# A minibinder for Rosistilla SufE

The most distinctive residue of this site was an arginine, set on a target helix among serine, threonine and several hydrophobic side chains. The target was the cysteine desulfuration protein SufE from Rosistilla, and the binder was a 68-residue miniprotein. All structures and binding effects described here were predicted by computer, and none was measured in a laboratory.

Target sequence: MQTITPDELREEFQEINDYDERLEYIIEFADGLPQMAAEHRVEPNRVQGCVSNVWLVASQRPGESADDSPIVDFEADSDAVITRGLIAIIVALLSGKSAKEILAIDIDGLFTELDLQGHLTRSRSNGLRSMVRRVRELAEAAL

Starting binder: MSEEEKREMLYEKLVDAFFNIKYENPGASIEEIREALREIGRGLIEELGFELSPEELDELIREVFEYR

Predicted structure:
Amino acid sequence: MQTITPDELREEFQEINDYDERLEYIIEFADGLPQMAAEHRVEPNRVQGCVSNVWLVASQRPGESADDSPIVDFEADSDAVITRGLIAIIVALLSGKSAKEILAIDIDGLFTELDLQGHLTRSRSNGLRSMVRRVRELAEAAL
Amino acid sequence: MSEEEKREMLYEKLVDAFFNIKYENPGASIEEIREALREIGRGLIEELGFELSPEELDELIREVFEYR
Repeated sequence: MQTITPDELREEFQEINDYDERLEYIIEFADGLPQMAAEHRVEPNRVQGCVSNVWLVASQRPGESADDSPIVDFEADSDAVITRGLIAIIVALLSGKSAKEILAIDIDGLFTELDLQGHLTRSRSNGLRSMVRRVRELAEAAL
Repeated sequence: MSEEEKREMLYEKLVDAFFNIKYENPGASIEEIREALREIGRGLIEELGFELSPEELDELIREVFEYR
């Protein structure tokens, strides 16, 4: 499972100014995302509001102490490689963290800062927001 | 769904298809990709209940190559 911190993502994106090169970087994250089993690529796991199909599942495990919120692990997939790259970035940033940590990260602010939505169409930008909303919902459900 | 929203959805699906084709077939020529997008676009137009001429679809595909 690939991971990245917000600071690492910032540093890597700062080195890329060309639009096409940024898309290639996003697609590289798609290569790092394990393919979801077909039995999990089903409507109950589908993220609503995305033009392409996006599937997202969460599982929980106990936090490091009894007082900690659960750790949330995410699995995701998409049938569109750009969207697969976008959800892969979200998973790389958030999976394996406690629910409280996930909810404390300002994902929308980070994506705005990096201008990930820059040349995205309105529909793709809305899809990204839907994916962020869904991961936050799953983290909230773990509390 | 308005006609503008259908056109925007078709554009998005064609952009997705463009990148999927290139990702799966790095050696595909521009014309191979264009023809594949025509086939995909025709199917989507039928599926979405869309009234687009072949000329309008070709313009949309040109936009994909130019602005994706």

That arginine was target R124, and the binder's first helix met it with two acids, E12 and D16. Farther along the helix, binder F19, N20 and Y23 faced the surface around target L23, I27, V81 and I82. Each mutant was made from the best design so far, called the parent, and compared with it. Swaps always refer to the binder.

Mutant 1. The K13I variant, set against the parent, was predicted to be a far weaker binder. The lysine had rested against target V51, whereas isoleucine found no steady partner, and binder E12 lost its hold on V51 too. Perhaps a short, branched side chain could not match the reach of lysine.

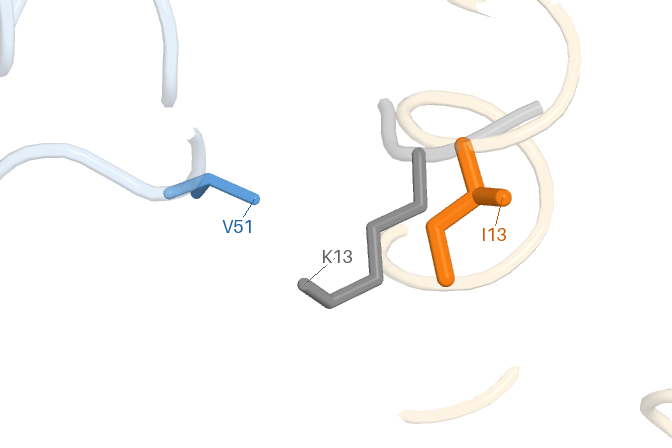
K13I beside target V51, with the old side chain in gray, the new one in orange and the target in blue. Each close-up shows one of several predicted models, with close polar atoms joined by dashes; only those that persist from model to model count as bonds in the text.

Mutant 2. The prediction for E8A, K13A and Y23A together was a large setback. The alanines removed side chains that had supplied, respectively, a salt bridge to target R122, contact with target V51, and a ring lying on target I27 and V81 while hydrogen-bonding to D31. The mutant could not be placed reliably, and the cost of each swap remained unknown.

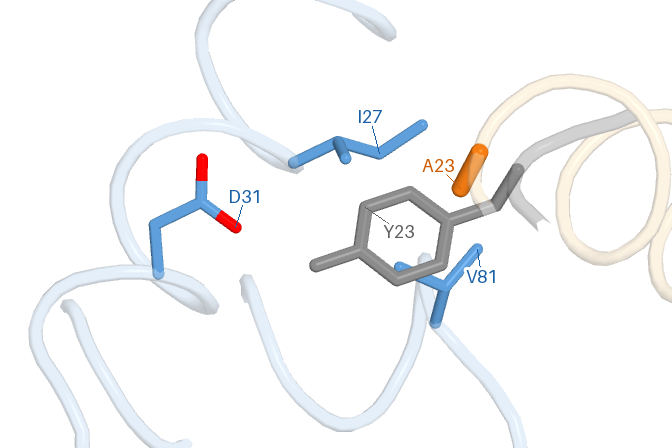
Y23A with target I27, D31 and V81.

Mutant 3. The E12Y variant's predicted affinity sank below the parent's. Tyrosine still touched target T121 and S123, but gave up the glutamate's hydrogen bond to T121, its contact with V51 and its salt bridge to R124. Aromatic bulk was apparently a poor substitute for an acid here.

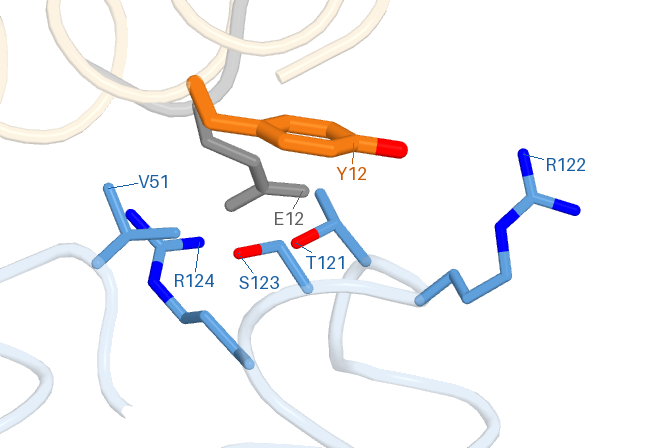
E12Y among target V51, T121, R122, S123 and R124.

Mutant 4. Against the parent, D16Y, F19Y and R68M lost heavily on predicted binding. Binder D16 had paired with target R124, binder F19 had nestled against target L23 and I82, and the backbone of binder R68 had hydrogen-bonded to target Y19. No trustworthy complex emerged. Losing the acid was one plausible cause among the three changes.

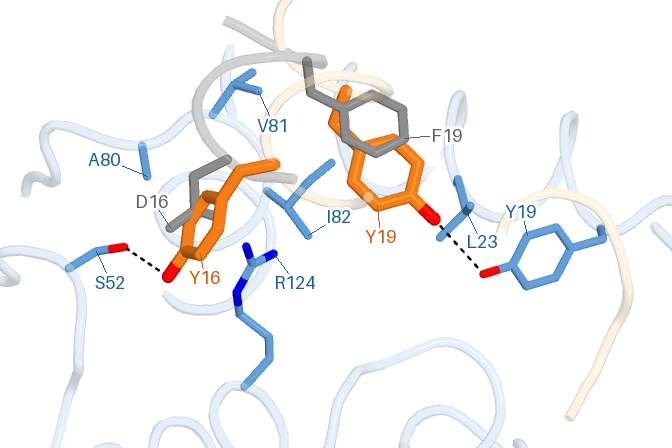
D16Y and F19Y near target Y19, L23, A80, I82 and R124.

Mutant 5. The variant with E8Y, K13H and D16L was modelled as a much weaker binder than the parent. Its position on the target was uncertain. The swaps removed the acidic partners of target R122 and R124, along with the lysine beside target V51, so lost charge pairing may have contributed.

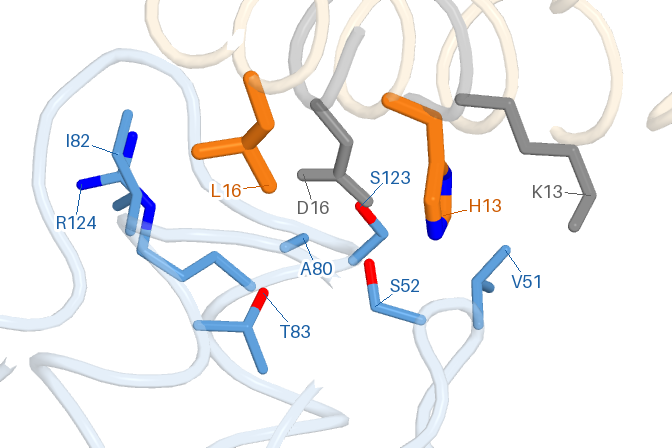
D16L and K13H near target V51, A80 and R124.

Mutant 6. For F19E, N20D and A28V, the computed result was a major setback. The binder shifted, and both new acids formed salt bridges with target R124. Binder position 19 traded target I82 for target Y19, position 20 lost its hydrogen bonds to the target backbone at D79 and V81, and binder E12 let go of target V51 and T121. Position 28 made no steady contact before or after. Extra salt bridges seemingly could not repay these losses.

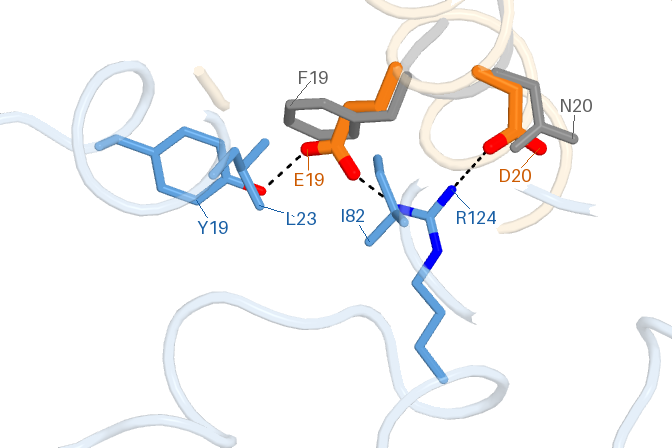
F19E and N20D with target Y19, L23, I82 and R124, the old binder superimposed on the new pose.

Mutant 7. With E8W, F19L and N20M, expected affinity fell far below the parent's. The old side chains had bridged to target R122, leaned on target L23 and I82, and hydrogen-bonded to the target backbone. Their hydrophobic replacements gave no dependable arrangement, leaving no new contacts to interpret.

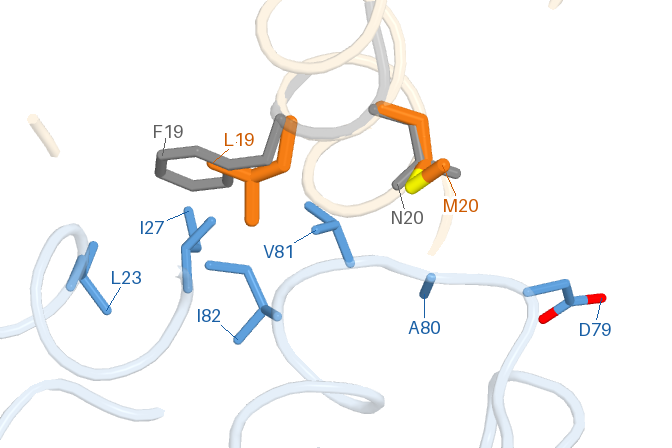
F19L and N20M, overlaid on the parent's pose, near target L23, D79, V81 and I82.

Mutant 8. Compared with the parent, E8I, K13D and F19Y lost by a wide margin on modelled binding. The swaps took away the acid facing target R122, reversed the charge beside target V51, and added a hydroxyl to the ring on target L23 and I82. Any of these might have hurt, and the complex was too uncertain to say which.

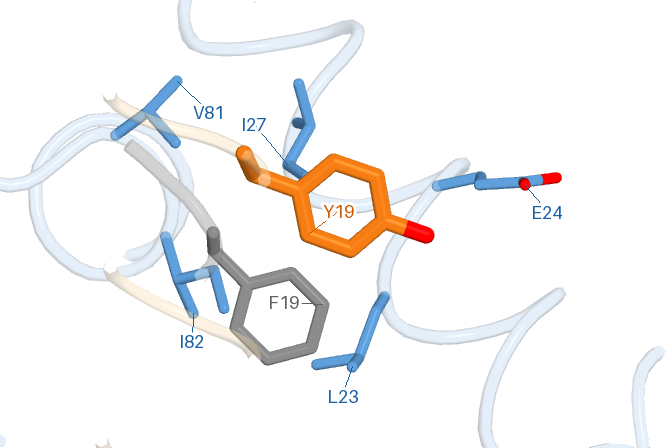
F19Y among target L23, E24, I27, V81 and I82.

Mutant 9. The variant with N20L, Y23R and Y67R, set against the parent, was predicted to be a stronger binder. In a shifted pose, binder L20 lay against target V81, replacing the asparagine's hydrogen bonds with hydrophobic contact. Binder R23 kept contact with target I27 and made a salt bridge to target D31, where tyrosine had made a hydrogen bond. Binder R67 only grazed target Y19. Meanwhile, binder E8 gained contacts with target T121 and the R122 backbone, and binder E12 left target V51 and S123 and lay against R124 without its salt bridge. No single swap could be credited, and all three were carried forward as the new parent.

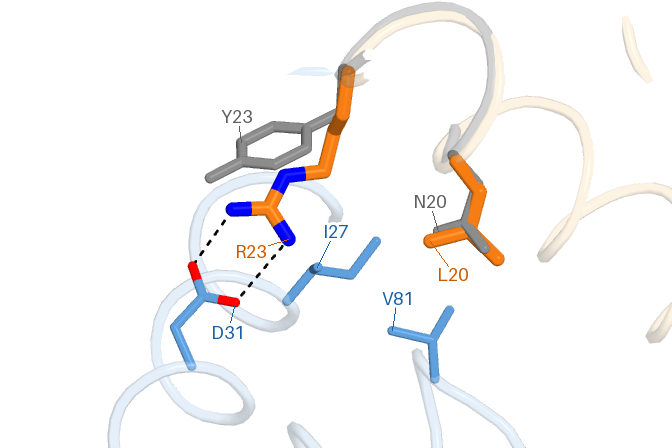
Y23R and N20L with target I27, D31 and V81, the old binder superimposed on the new pose.

Mutant 10. For R68N, the predicted outcome was a severe setback. In the new parent, this terminal arginine lay against target Y19 and D20 and formed a salt bridge with the latter. With asparagine the binder had no reliable placement, suggesting that length, positive charge or both mattered at the tail.

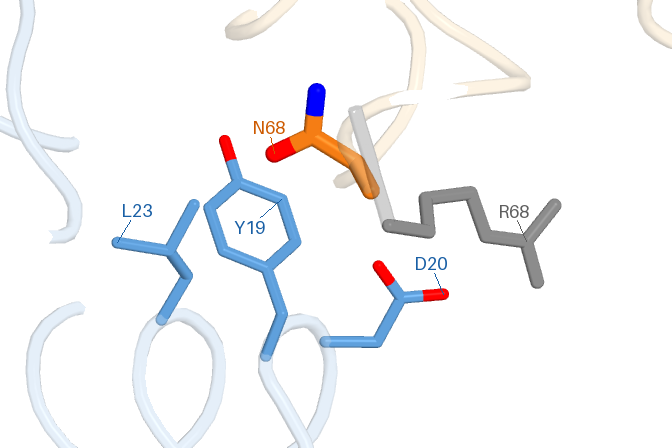
R68N, overlaid on the parent's pose, beside target Y19, D20 and L23.

Mutant 11. The R23Y variant's computed affinity dropped far below the parent's. The restored tyrosine hydrogen-bonded to target D31, but the salt bridge and the contact with target I27 disappeared. Binder R68 also lost its packing against target D20, and gains at binder E8, E12 and D16 did not compensate. This reversal isolated R23 as valuable in this parent, probably because arginine offered a hydrocarbon stem to the isoleucine and a charged tip to the aspartate.

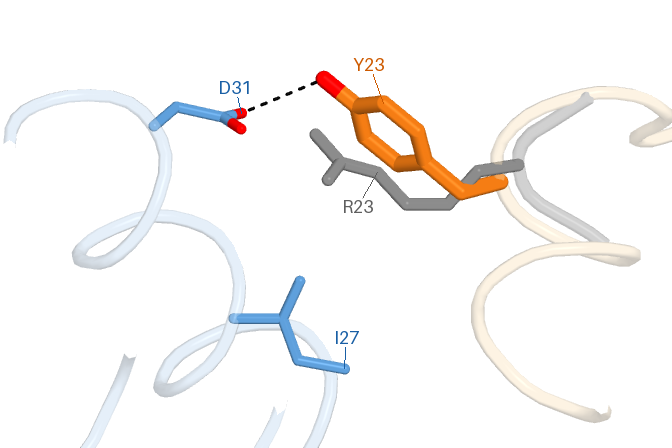
R23Y with target I27 and D31.

Mutant 12. Against the parent, E8D, E12Q and L20K lost badly on predicted binding. Binder D8 hydrogen-bonded to target S123 in place of the R122 backbone, and binder Q12 to target R124 in place of T121. Binder K20 scarcely reached target V81, and binder K22 lost its salt bridge to target D20. The new hydrogen bonds may have been outweighed by the loss of the leucine's packing or of the charge at position 12.

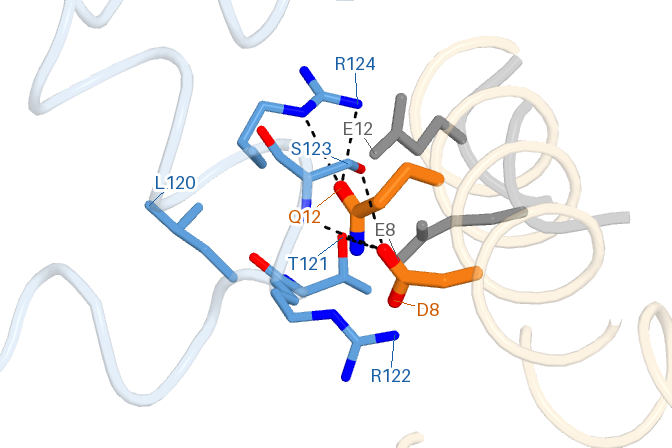
E12Q and E8D along target L120, T121, R122, S123 and R124.

Mutant 13. The variant with Y11S, D16W and F18R was predicted to bind far more weakly than the parent. Binder Y11 had rested on target T121, and binder F18 had merely brushed target D20. Binder D16 had held both target R124 and the backbone of target V81, a role that bulky, uncharged tryptophan seemed unlikely to fill. No convincing complex was available to check that idea.

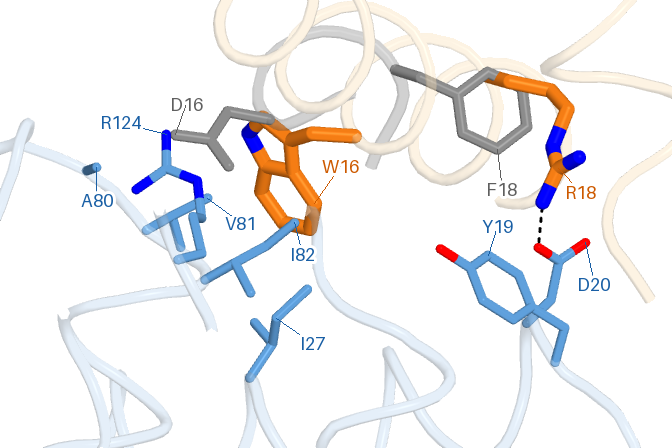
D16W and F18R near target Y19, D20, V81 and R124.

Mutant 14. For D16F, R67G and R68Y, the modelled result was a large step back. Aromatic rings replaced the charged partners of target R124 and D20, while glycine may have loosened the end of the binder's third helix. The binder found no clear seat, and these effects could not be separated.

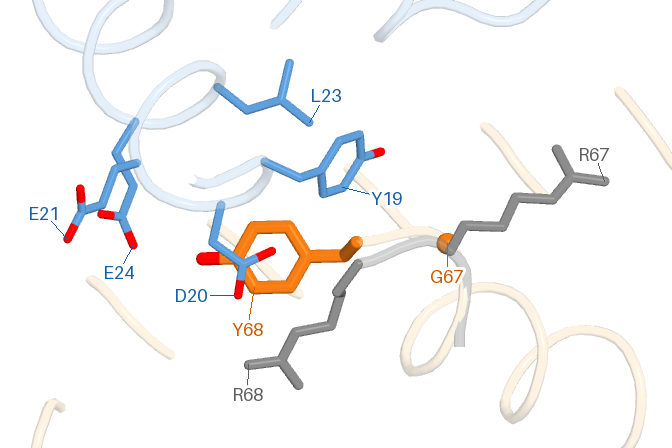
R68Y and R67G, overlaid on the parent's pose, near target Y19, D20 and E24.

Mutant 15. The E12D variant's predicted affinity rose above the parent's. Aspartate kept the hydrogen bond to target T121 and the packing against T121 and R124, and it added a salt bridge and a hydrogen bond from its own backbone to R124. Binder E8 moved its hydrogen bond along the target backbone from R122 to S123. An acid one carbon shorter apparently fitted this pose better, and the mutant became the parent.

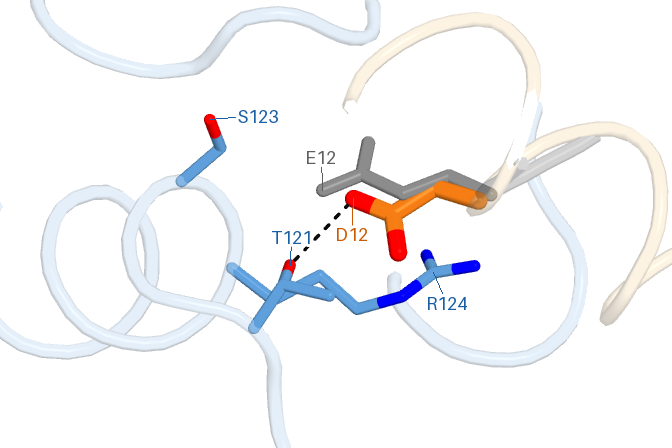
E12D with target T121, S123 and R124.

Mutant 16. Set beside the parent, D12E, D16E and F19Y lost heavily on computed binding. Both acids facing target R124 grew longer, and the ring lying across target D20, L23, E24 and I27 gained a hydroxyl. No reliable complex resulted. Since charge was unchanged, the loss suggested that exact shape or polarity mattered too.

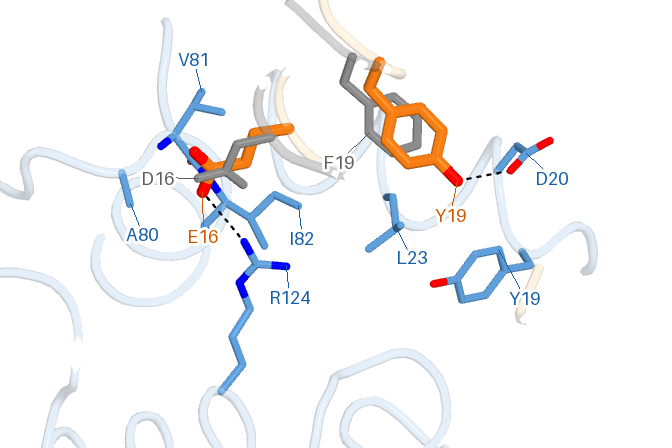
F19Y and D16E near target D20, L23, V81, I82 and R124.

Mutant 17. The D16L variant was predicted to be a far weaker binder than the parent. Leucine resembles aspartate in shape, but its side chain could make neither the salt bridge to target R124 nor the hydrogen bond to the target V81 backbone. This swap alone left the pose uncertain, which pointed to the carboxylate as an anchor.

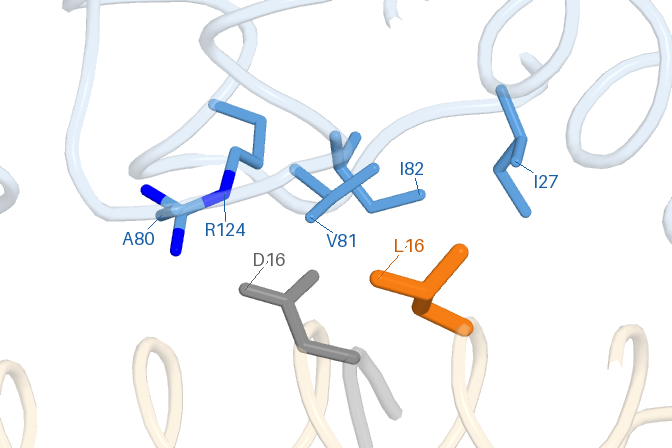
D16L among target I27, A80, V81, I82 and R124.

Mutant 18. The prediction for Y11R, R23F and R67K was a steep setback. The swaps replaced the ring on target T121, removed the positive partner of target D31, and altered a marginal contact with target Y19. The mutant could not be positioned with confidence. Losing R23 fitted the earlier reversal, though the other swaps may have shared the blame.

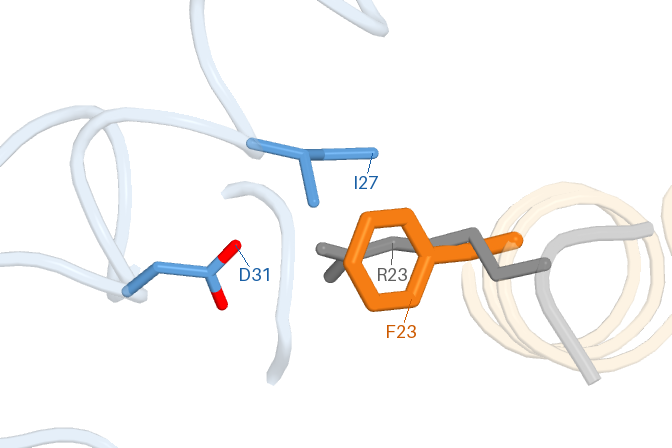
R23F with target I27 and D31.

Mutant 19. The F19W variant's expected affinity fell below the parent's. Tryptophan touched the same target residues as phenylalanine, namely D20, L23, E24 and I27, but binder K22 lost its salt bridges to target D20 and E24. The larger ring may have crowded out its neighbour one helical turn away.

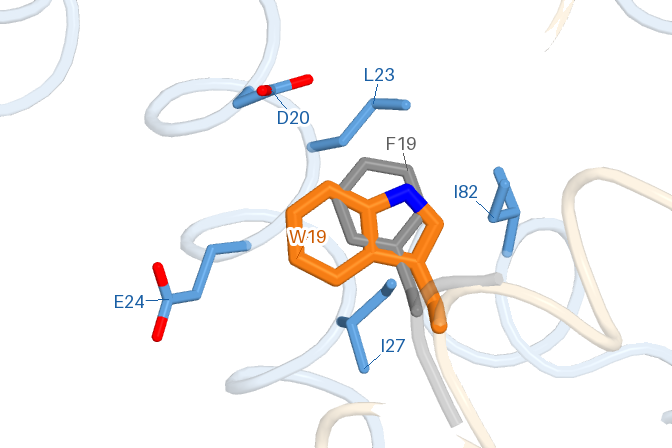
F19W among target D20, L23, E24, I27 and I82.

The best design overall was mutant 15, carrying E12D, N20L, Y23R and Y67R. It was predicted to bind far better than the starting design, with a confidently modelled interface.

Final binder: MSEEEKREMLYDKLVDAFFLIKRENPGASIEEIREALREIGRGLIEELGFELSPEELDELIREVFERR

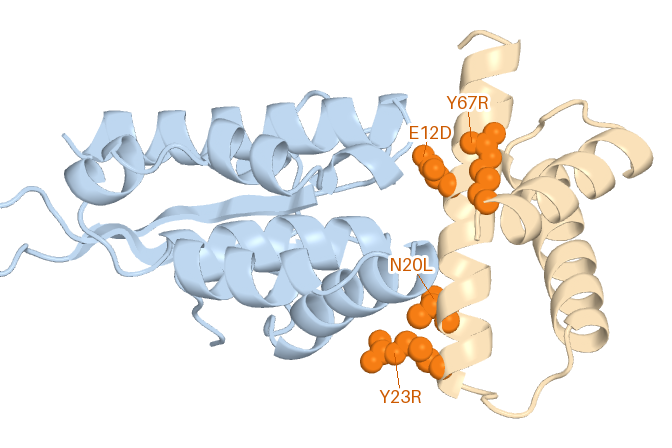
The whole final complex, with the target in pale blue, the binder in pale orange and the side chains that differ from the start as orange spheres.

What did this target want from a binder? The predictions favored a helix presenting two short acids to target R124, with binder D12 also hydrogen-bonding to target T121 and binder D16 to the backbone of target V81. They favored phenylalanine at binder position 19 against target L23 and I27, arginine at 23 spanning target I27 and D31, and arginine at 68 beside target Y19 and D20. Binder L20 on target V81, binder E8 at target S123 and binder K22 between target D20 and E24 supported this arrangement, though none was tested alone.

The predictions argued against removing either central acid, enlarging the ring at position 19, or replacing the arginines at 23 and 68 with neutral residues. They also disfavored isoleucine at 13 in the starting pose, although K13 was not among the final contacts.